Interviewer: The starting design is a 63-residue minibinder against a DUF1285 domain-containing protein from Myxococcia.

Target: MSDEALPFKLSRESRIRVDRDGHIWHEGERVLHPGLARTLARWIDLDDNGRYVMRNALDWCFVTVDHTPLVVRSVRLETDPSMRVEVELSDDSTEALDLSTVQVDPDGVVYAHVRGGKLLARFDRQPSFKFLEHVDTDDRGLMTFVLGTKTVRIAPLERGETLVPPAPPIRPVTGRT

Starting binder: MSEFARRLREALRRIFERLRRFGFTDEVIEQMFRIFLAFPFFRSLAESGEYQRFKEEWREAMR

Folding the sequences together gives this model.
């Protein structure tokens, strides 16, 4: 390898890590400053090979993501004046929840795809409970989200199963095994 | 002096201006600059002396 041992050698690997709770660590030290953590979380992205990066307008590096790159910190469900489900993410952004991407695991943890479907997000415990208050589960375990007149089938996520593409909205479909 | 270094300094200033409402301690400033060295172009800025000078400017600005 004939690279320079000088500053020209530009490794993209980093020791930045996003843990299961959406907290950011660098070299084993947690980023506690809220503005810095928000800034770094807003830079999370995927490269063309499905590796997680932090990318800004001028620079990028690879990062490690333990579980999901983002976490839903809160959910807001409204029926007046219109039916609206919004989520607040661990990067301090807010967006409309795409109900077609929602899955619920056996422990009642809710997952969704955010940022236009590009990134996966795990709901914290409280927003999971709040969302599930609007989910009707029958005696066979089939889940339906109901908010006013809006009705959407919610797909299960089995223990150990890889998160799957969103289920089609409102279909009489047998769930996965 | 270089145009690339100027662009990096401006990007850092914009980031720090957005963050100043949260307050900075010396420990946070040190962590922030260490984390930005994870990004190769910011790392290259450190070798010109500009990075350390910029860090000192920001430490003074946060007093």
């Amino acid at each position: 390898m004939s690279d320079e041992a000088l500053p020209f050698k530009l490794s993209r690997e980093s020791r930045i890590r996003v843990d299961r709770d959406g907290h950011i660590w660098h070299e084993g030290e947690r980023v506690l400053h809220p503005g810095l953590a928000r800034t770094l979380a807003r830079w999370i992205d995927l490269d063309d090979n499905g590796r997680y990066v932090m990318r800004n307008a001028l620079d990028w590096c690879f990062v490690t993501v333990d579980h999901t790159p983002l976490v839903v910190r809160s959910v807001r469900l409204e029926t007046d004046p219109s039916m609206r489900v919004e989520v607040e993410l661990s990067d301090d952004s807010t967006e409309a929840l795409d109900l077609s991407t929602v899955q619920v695991d056996p422990d009642g943890v809710v997952y969704a795809h955010v940022r236009g479907g590009k990134l996966l997000a795990r709901f914290d415990r409280q927003p999971s409970f709040k969302f599930l208050e609007h989910v009707d589960t029958d005696d066979r375990g089939l889940m339906t989200f109901v908010l006013g007149t809006k009705t959407v089938r919610i797909a299960p996520l089995e223990r150990g199963e890889t998160l799957v593409p969103p289920a089609p909205p409102i279909r009489p479909v047998t769930g996965r095994t | 002096m270089s145009e690339f270094a100027r662009r990096l300094r401006e990007a850092l200033r914009r980031i720090f201006e957005r963050l100043r409402r949260f307050g900075f301690t010396d420990e946070v400033i040190e962590q922030m600059f260490r984390i930005f060295l994870a990004f190769p172009f910011f790392r290259s800025l450190a070798e010109s002396g500009e990075y350390q000078r910029f860090k000192e400017e920001w430490r003074e600005a946060m007093r």

How does it sit?

Designer: Its first helix lies along the target's H33 to W43 stretch, and its second reaches H26 and E29. The binder's F39, in a loop, nestles among target W43, M54, D59, W60 and C61, while the third helix hydrogen-bonds to S11 and D59. Every structure and outcome here is predicted, not measured.

Interviewer: What does F41W do in the third helix?

Designer: It ranks about level, so the starting design remains the incumbent. Either residue touches target D59 and hydrogen-bonds to it through the backbone; the larger ring adds nothing apparent.

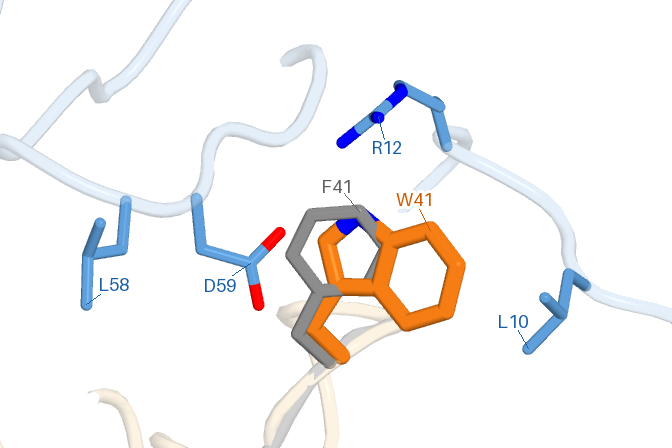
F41W near target L58 and D59, with the old side chain gray, the new one orange and target residues blue. Each close-up shows one of several predicted models, with close polar atoms joined by dashes; the description keeps to bonds found in a majority of the models.

Interviewer: And R34I, in the second helix?

Designer: Far worse, with no reliable pose. Isoleucine cannot replace arginine's salt bridge to target E29, which suggests that this pairing helps anchor the binder.

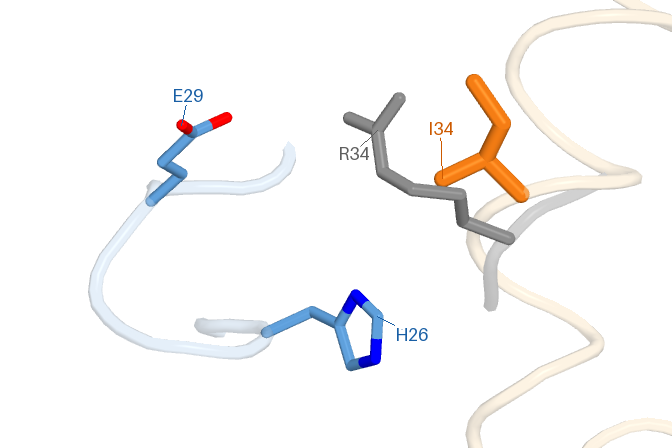
R34I beside target H26 and E29.

Interviewer: F36Y, on the same helix?

Designer: That mutant ranks far worse. The ring keeps target W43 but loses L36, and the binder's Q31 and F42 lose hydrogen bonds to E29 and D59. The added hydroxyl may fit poorly in these hydrophobic surroundings.

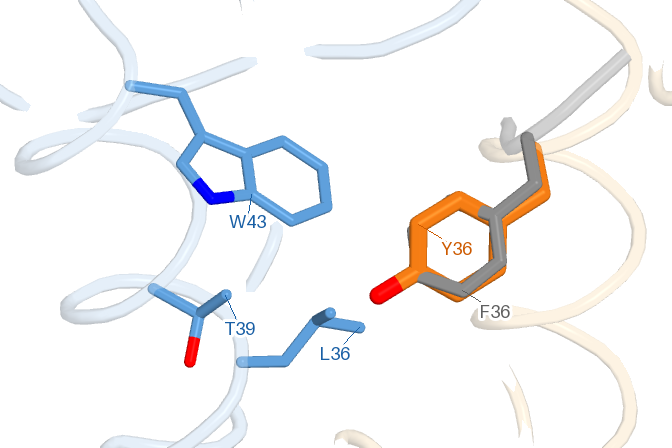
F36Y with target L36, T39 and W43.

Interviewer: What about L19M with V28A?

Designer: The pair ranks better and becomes the incumbent. In the first helix, M19 has no steady contact where leucine touched target G35 and L36, but binder F24 now meets both. In the second, A28 keeps valine's contact with target H33. Repacking may explain the gain, though neither substitution can be credited alone.

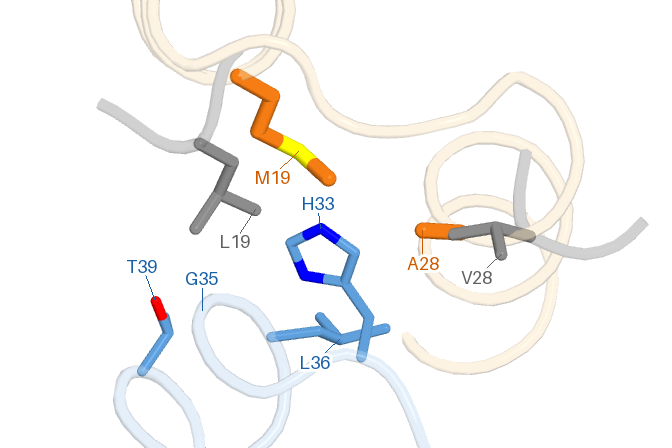
L19M and V28A near target H33, G35 and L36.

Interviewer: Q31K together with F39W?

Designer: They rank far worse. Second-helix Q31 touched target E29, V31 and L36 and hydrogen-bonded to the R30 backbone; lysine only grazes L36. The binder's R34 also loses its salt bridge. W39 adds target I16, L40 and backbone hydrogen bonds, so extra contacts at one site don't guarantee a better design.

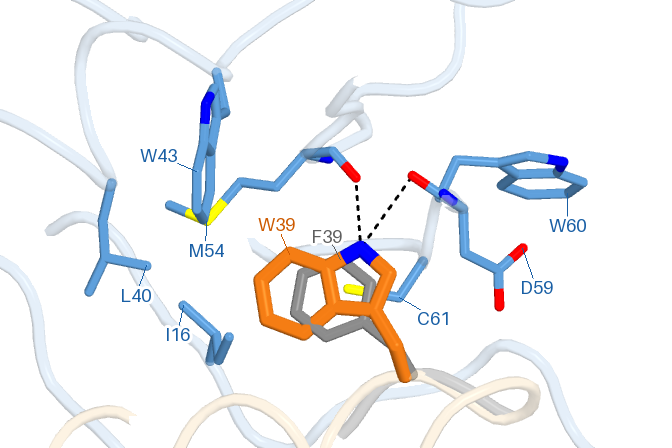
F39W among target I16, L40, W43, M54 and W60.

Interviewer: How does A11L fare, in the first helix?

Designer: It ranks better and is carried forward. Alanine touched only target L58, whereas leucine also reaches W43 and N56, probably filling spare room on a largely hydrophobic patch. Binder I15 regains contact with W43, although F24 loses its contacts.

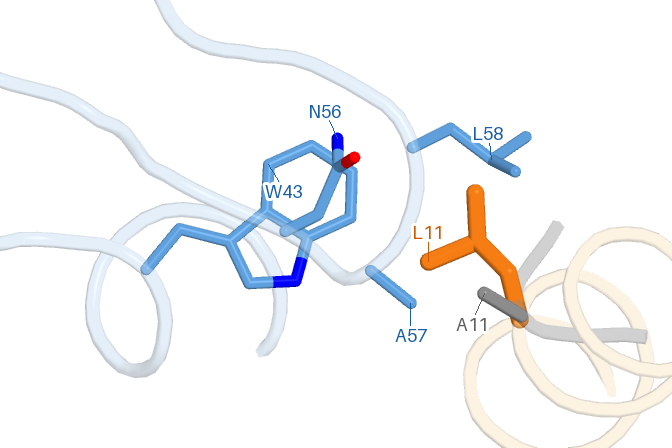
A11L near target W43, N56 and L58, with the old binder laid onto the new pose.

Interviewer: R34D with F36K?

Designer: Far worse, and the binder finds no convincing placement. Aspartate puts a negative charge where arginine paired with target E29. Lysine charges a hydrophobic position that, in the incumbent, just brushes target W43. Either could hurt.

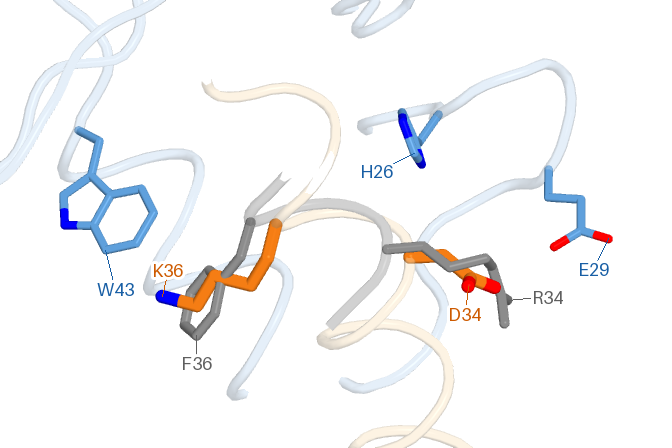
R34D and F36K with target H26, E29 and W43.

Interviewer: I15Q and P40L?

Designer: This mutant also ranks far worse, without a dependable pose. First-helix I15 lay against target T39 and W43, and P40, opening the third helix, against R12. Glutamine may be too polar, or proline's rigidity may be missed.

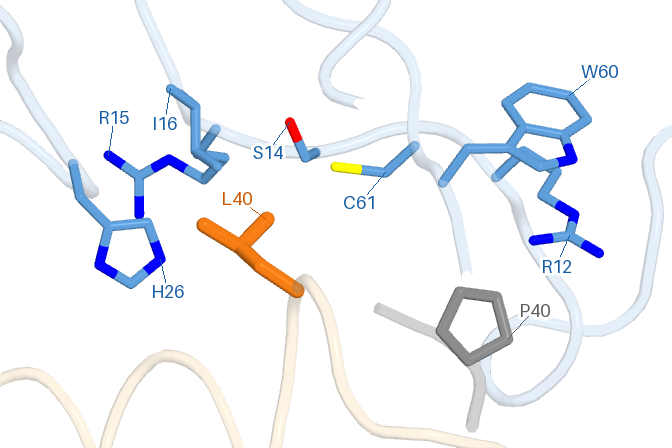
P40L near target R12, I16 and W60, with the mutant laid onto the earlier pose.

Interviewer: What happens with A28H and P40N?

Designer: The ranking is far worse. The incumbent's A28 touches target H33 and its P40 touches R12, but the mutant's placement is too uncertain to read new contacts. Losing proline is a recurring suspect, though it isn't isolated.

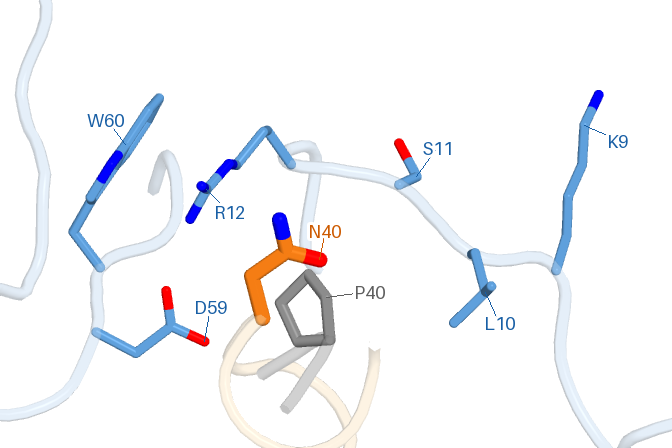
P40N near target S11, R12 and W60.

Interviewer: P40E plus R43M?

Designer: Again far worse, with no trustworthy pose. Glutamate might seem suited to target R12, but proline is gone, and methionine cannot make the hydrogen bonds that third-helix R43 donates to the target's K9 and S11 backbone.

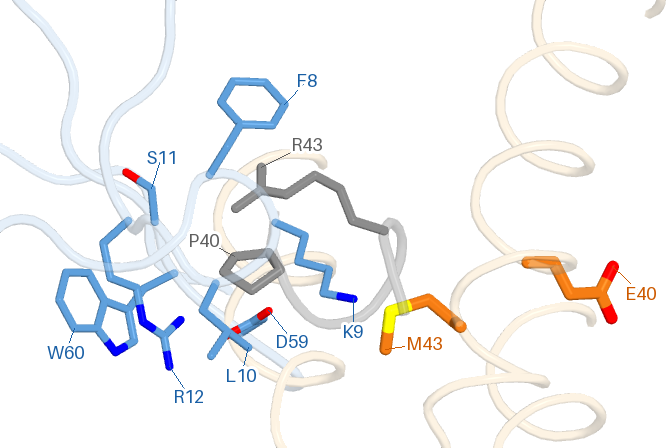
P40E and R43M near target K9, S11 and R12, with the mutant laid onto the earlier pose.

Interviewer: F22Y with F39R?

Designer: Together they rank far worse, and no clear pose emerges. First-helix F22 rested on target P34, G35 and R38, and gains a hydroxyl. Arginine at 39 brings charge into the largely hydrophobic pocket by target W43 and M54, plausibly the greater disruption.

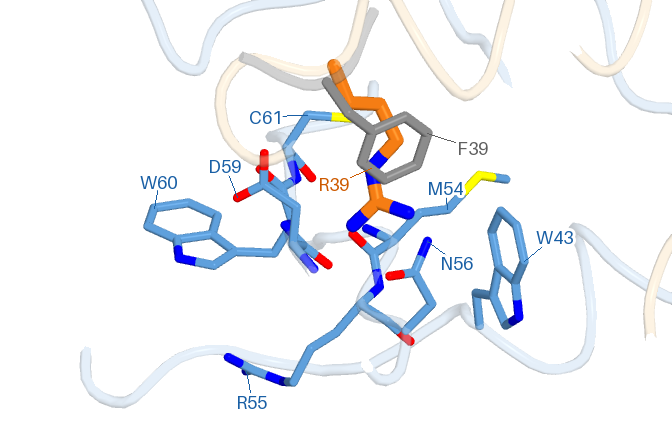
F39R among target W43, M54, D59 and W60, with the mutant laid onto the earlier pose.

Interviewer: R18T and M19S, neighbors in the first helix?

Designer: They rank worse. R18 touched target T39 and sat against the like-charged R42; threonine instead makes a backbone hydrogen bond to R38. M19, which in this incumbent covers target H33, G35 and L36, shrinks to a serine touching only G35. Lost packing may outweigh any relief of repulsion.

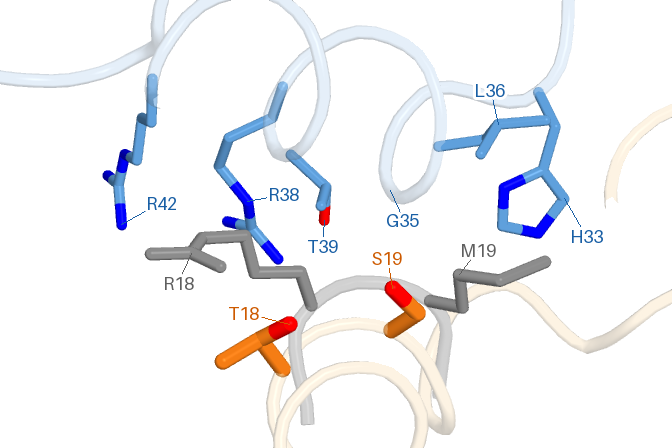
R18T and M19S near target H33, G35, L36, R38 and R42.

Interviewer: F22W with Q31R?

Designer: That combination comes out far worse. R31 gains a salt bridge to target E29 and hydrogen bonds to H26, but loses glutamine's bond to R30. W22 fails to hold phenylalanine's place on P34, G35 and R38, and binder L11 and M19 shed contacts too. The first helix seems less well seated.

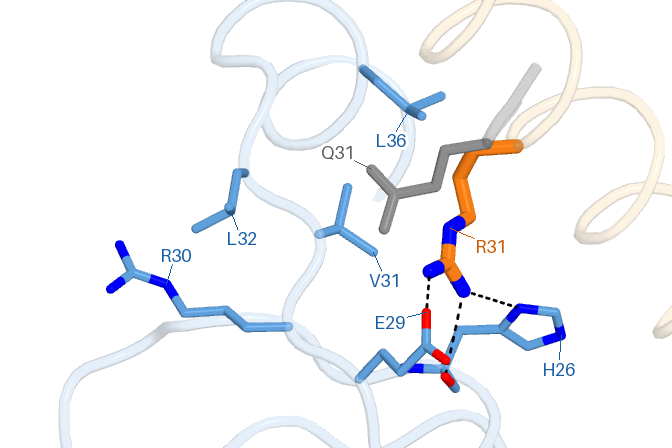
Q31R near target H26, E29, R30 and L36.

Interviewer: And F41A?

Designer: It ranks about the same, and the incumbent stays. Alanine gives up target L58 but keeps the contact and backbone hydrogen bond with D59. As with tryptophan, the main chain appears to matter more than the side chain.

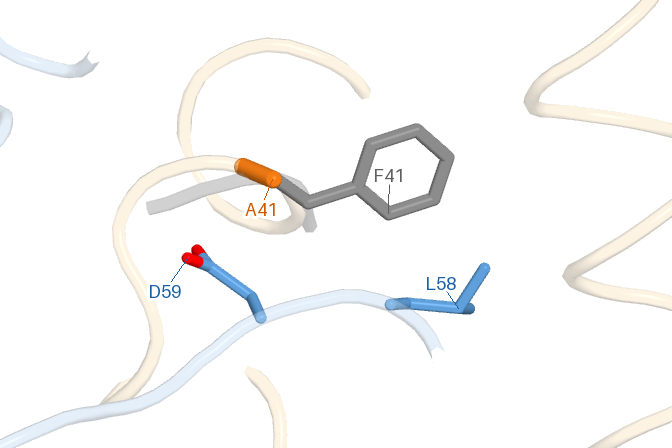
F41A beside target L58 and D59.

Interviewer: M19A with R43F?

Designer: The mutant ranks far worse and has no credible pose. Alanine lacks methionine's reach across target H33, G35 and L36, while phenylalanine's ring cannot hydrogen-bond to the K9 and S11 backbone. Their effects can't be separated.

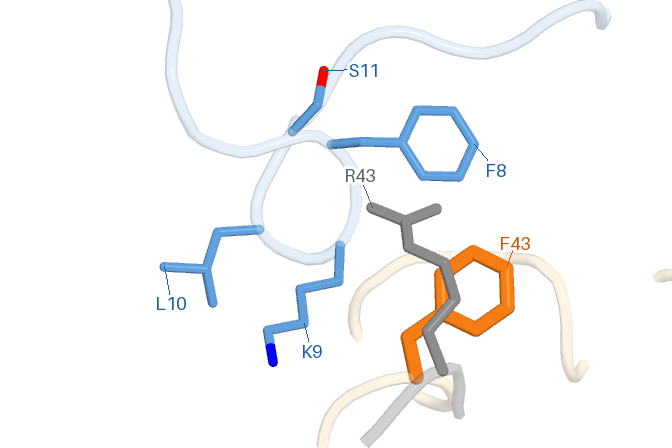
R43F near target K9, L10 and S11, with the mutant laid onto the earlier pose.

Interviewer: What about R18E with A28H?

Designer: This pair ranks better and takes over as incumbent. Where arginine faced a like charge, E18 forms salt bridges with target R38 and R42 and touches G35. H28 keeps alanine's contact with target H33, which gains a hydrogen bond from the binder's M19 backbone. Charge matching is the likely benefit, though it isn't isolated. Histidine's presence here also points to P40N as the trouble in their earlier pairing.

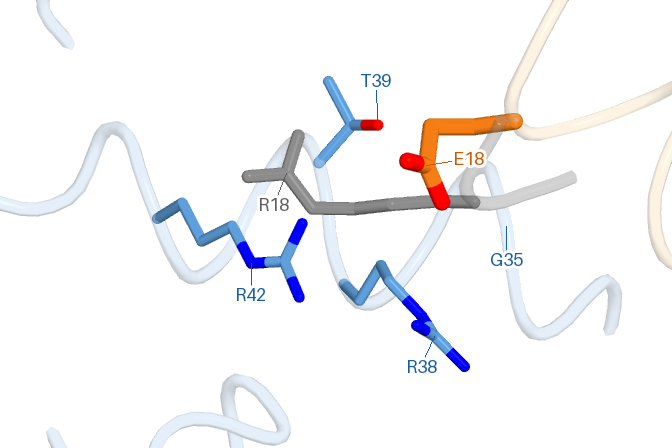
R18E with target G35, R38 and R42.

Interviewer: Which design is best overall?

Designer: That one, carrying A11L, R18E, L19M and V28H. It ranks far better than the start, with a confidently predicted interface.

Final binder: MSEFARRLRELLRRIFEEMRRFGFTDEHIEQMFRIFLAFPFFRSLAESGEYQRFKEEWREAMR

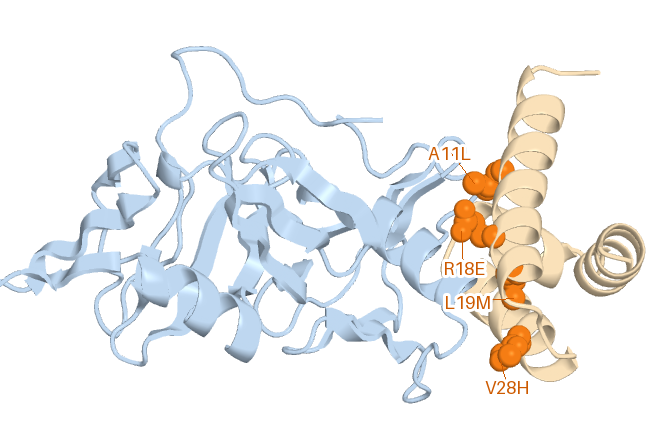
The final complex, with the target pale blue, the binder pale orange and side chains that differ from the start as orange spheres.

Interviewer: So what does this target want from a binder?

Designer: The predictions favor hydrophobic packing flanked by matched charges. On the binder, that means L11 and I15 against target W43, F39 in the neighboring pocket, and M19 and F22 along the target's H33 to R38 stretch. They favor glutamate at 18, facing target R38 and R42, and arginine at 34, facing E29. Binder position 41 tolerates small or large side chains, and 28 accepts alanine or histidine.

Avoid removing the binder's R34 or adding a hydroxyl to its F36, each costly alone. The evidence for keeping Q31, P40 and R43, and against charging F39, enlarging F22 or shrinking M19, comes from paired substitutions and is less certain.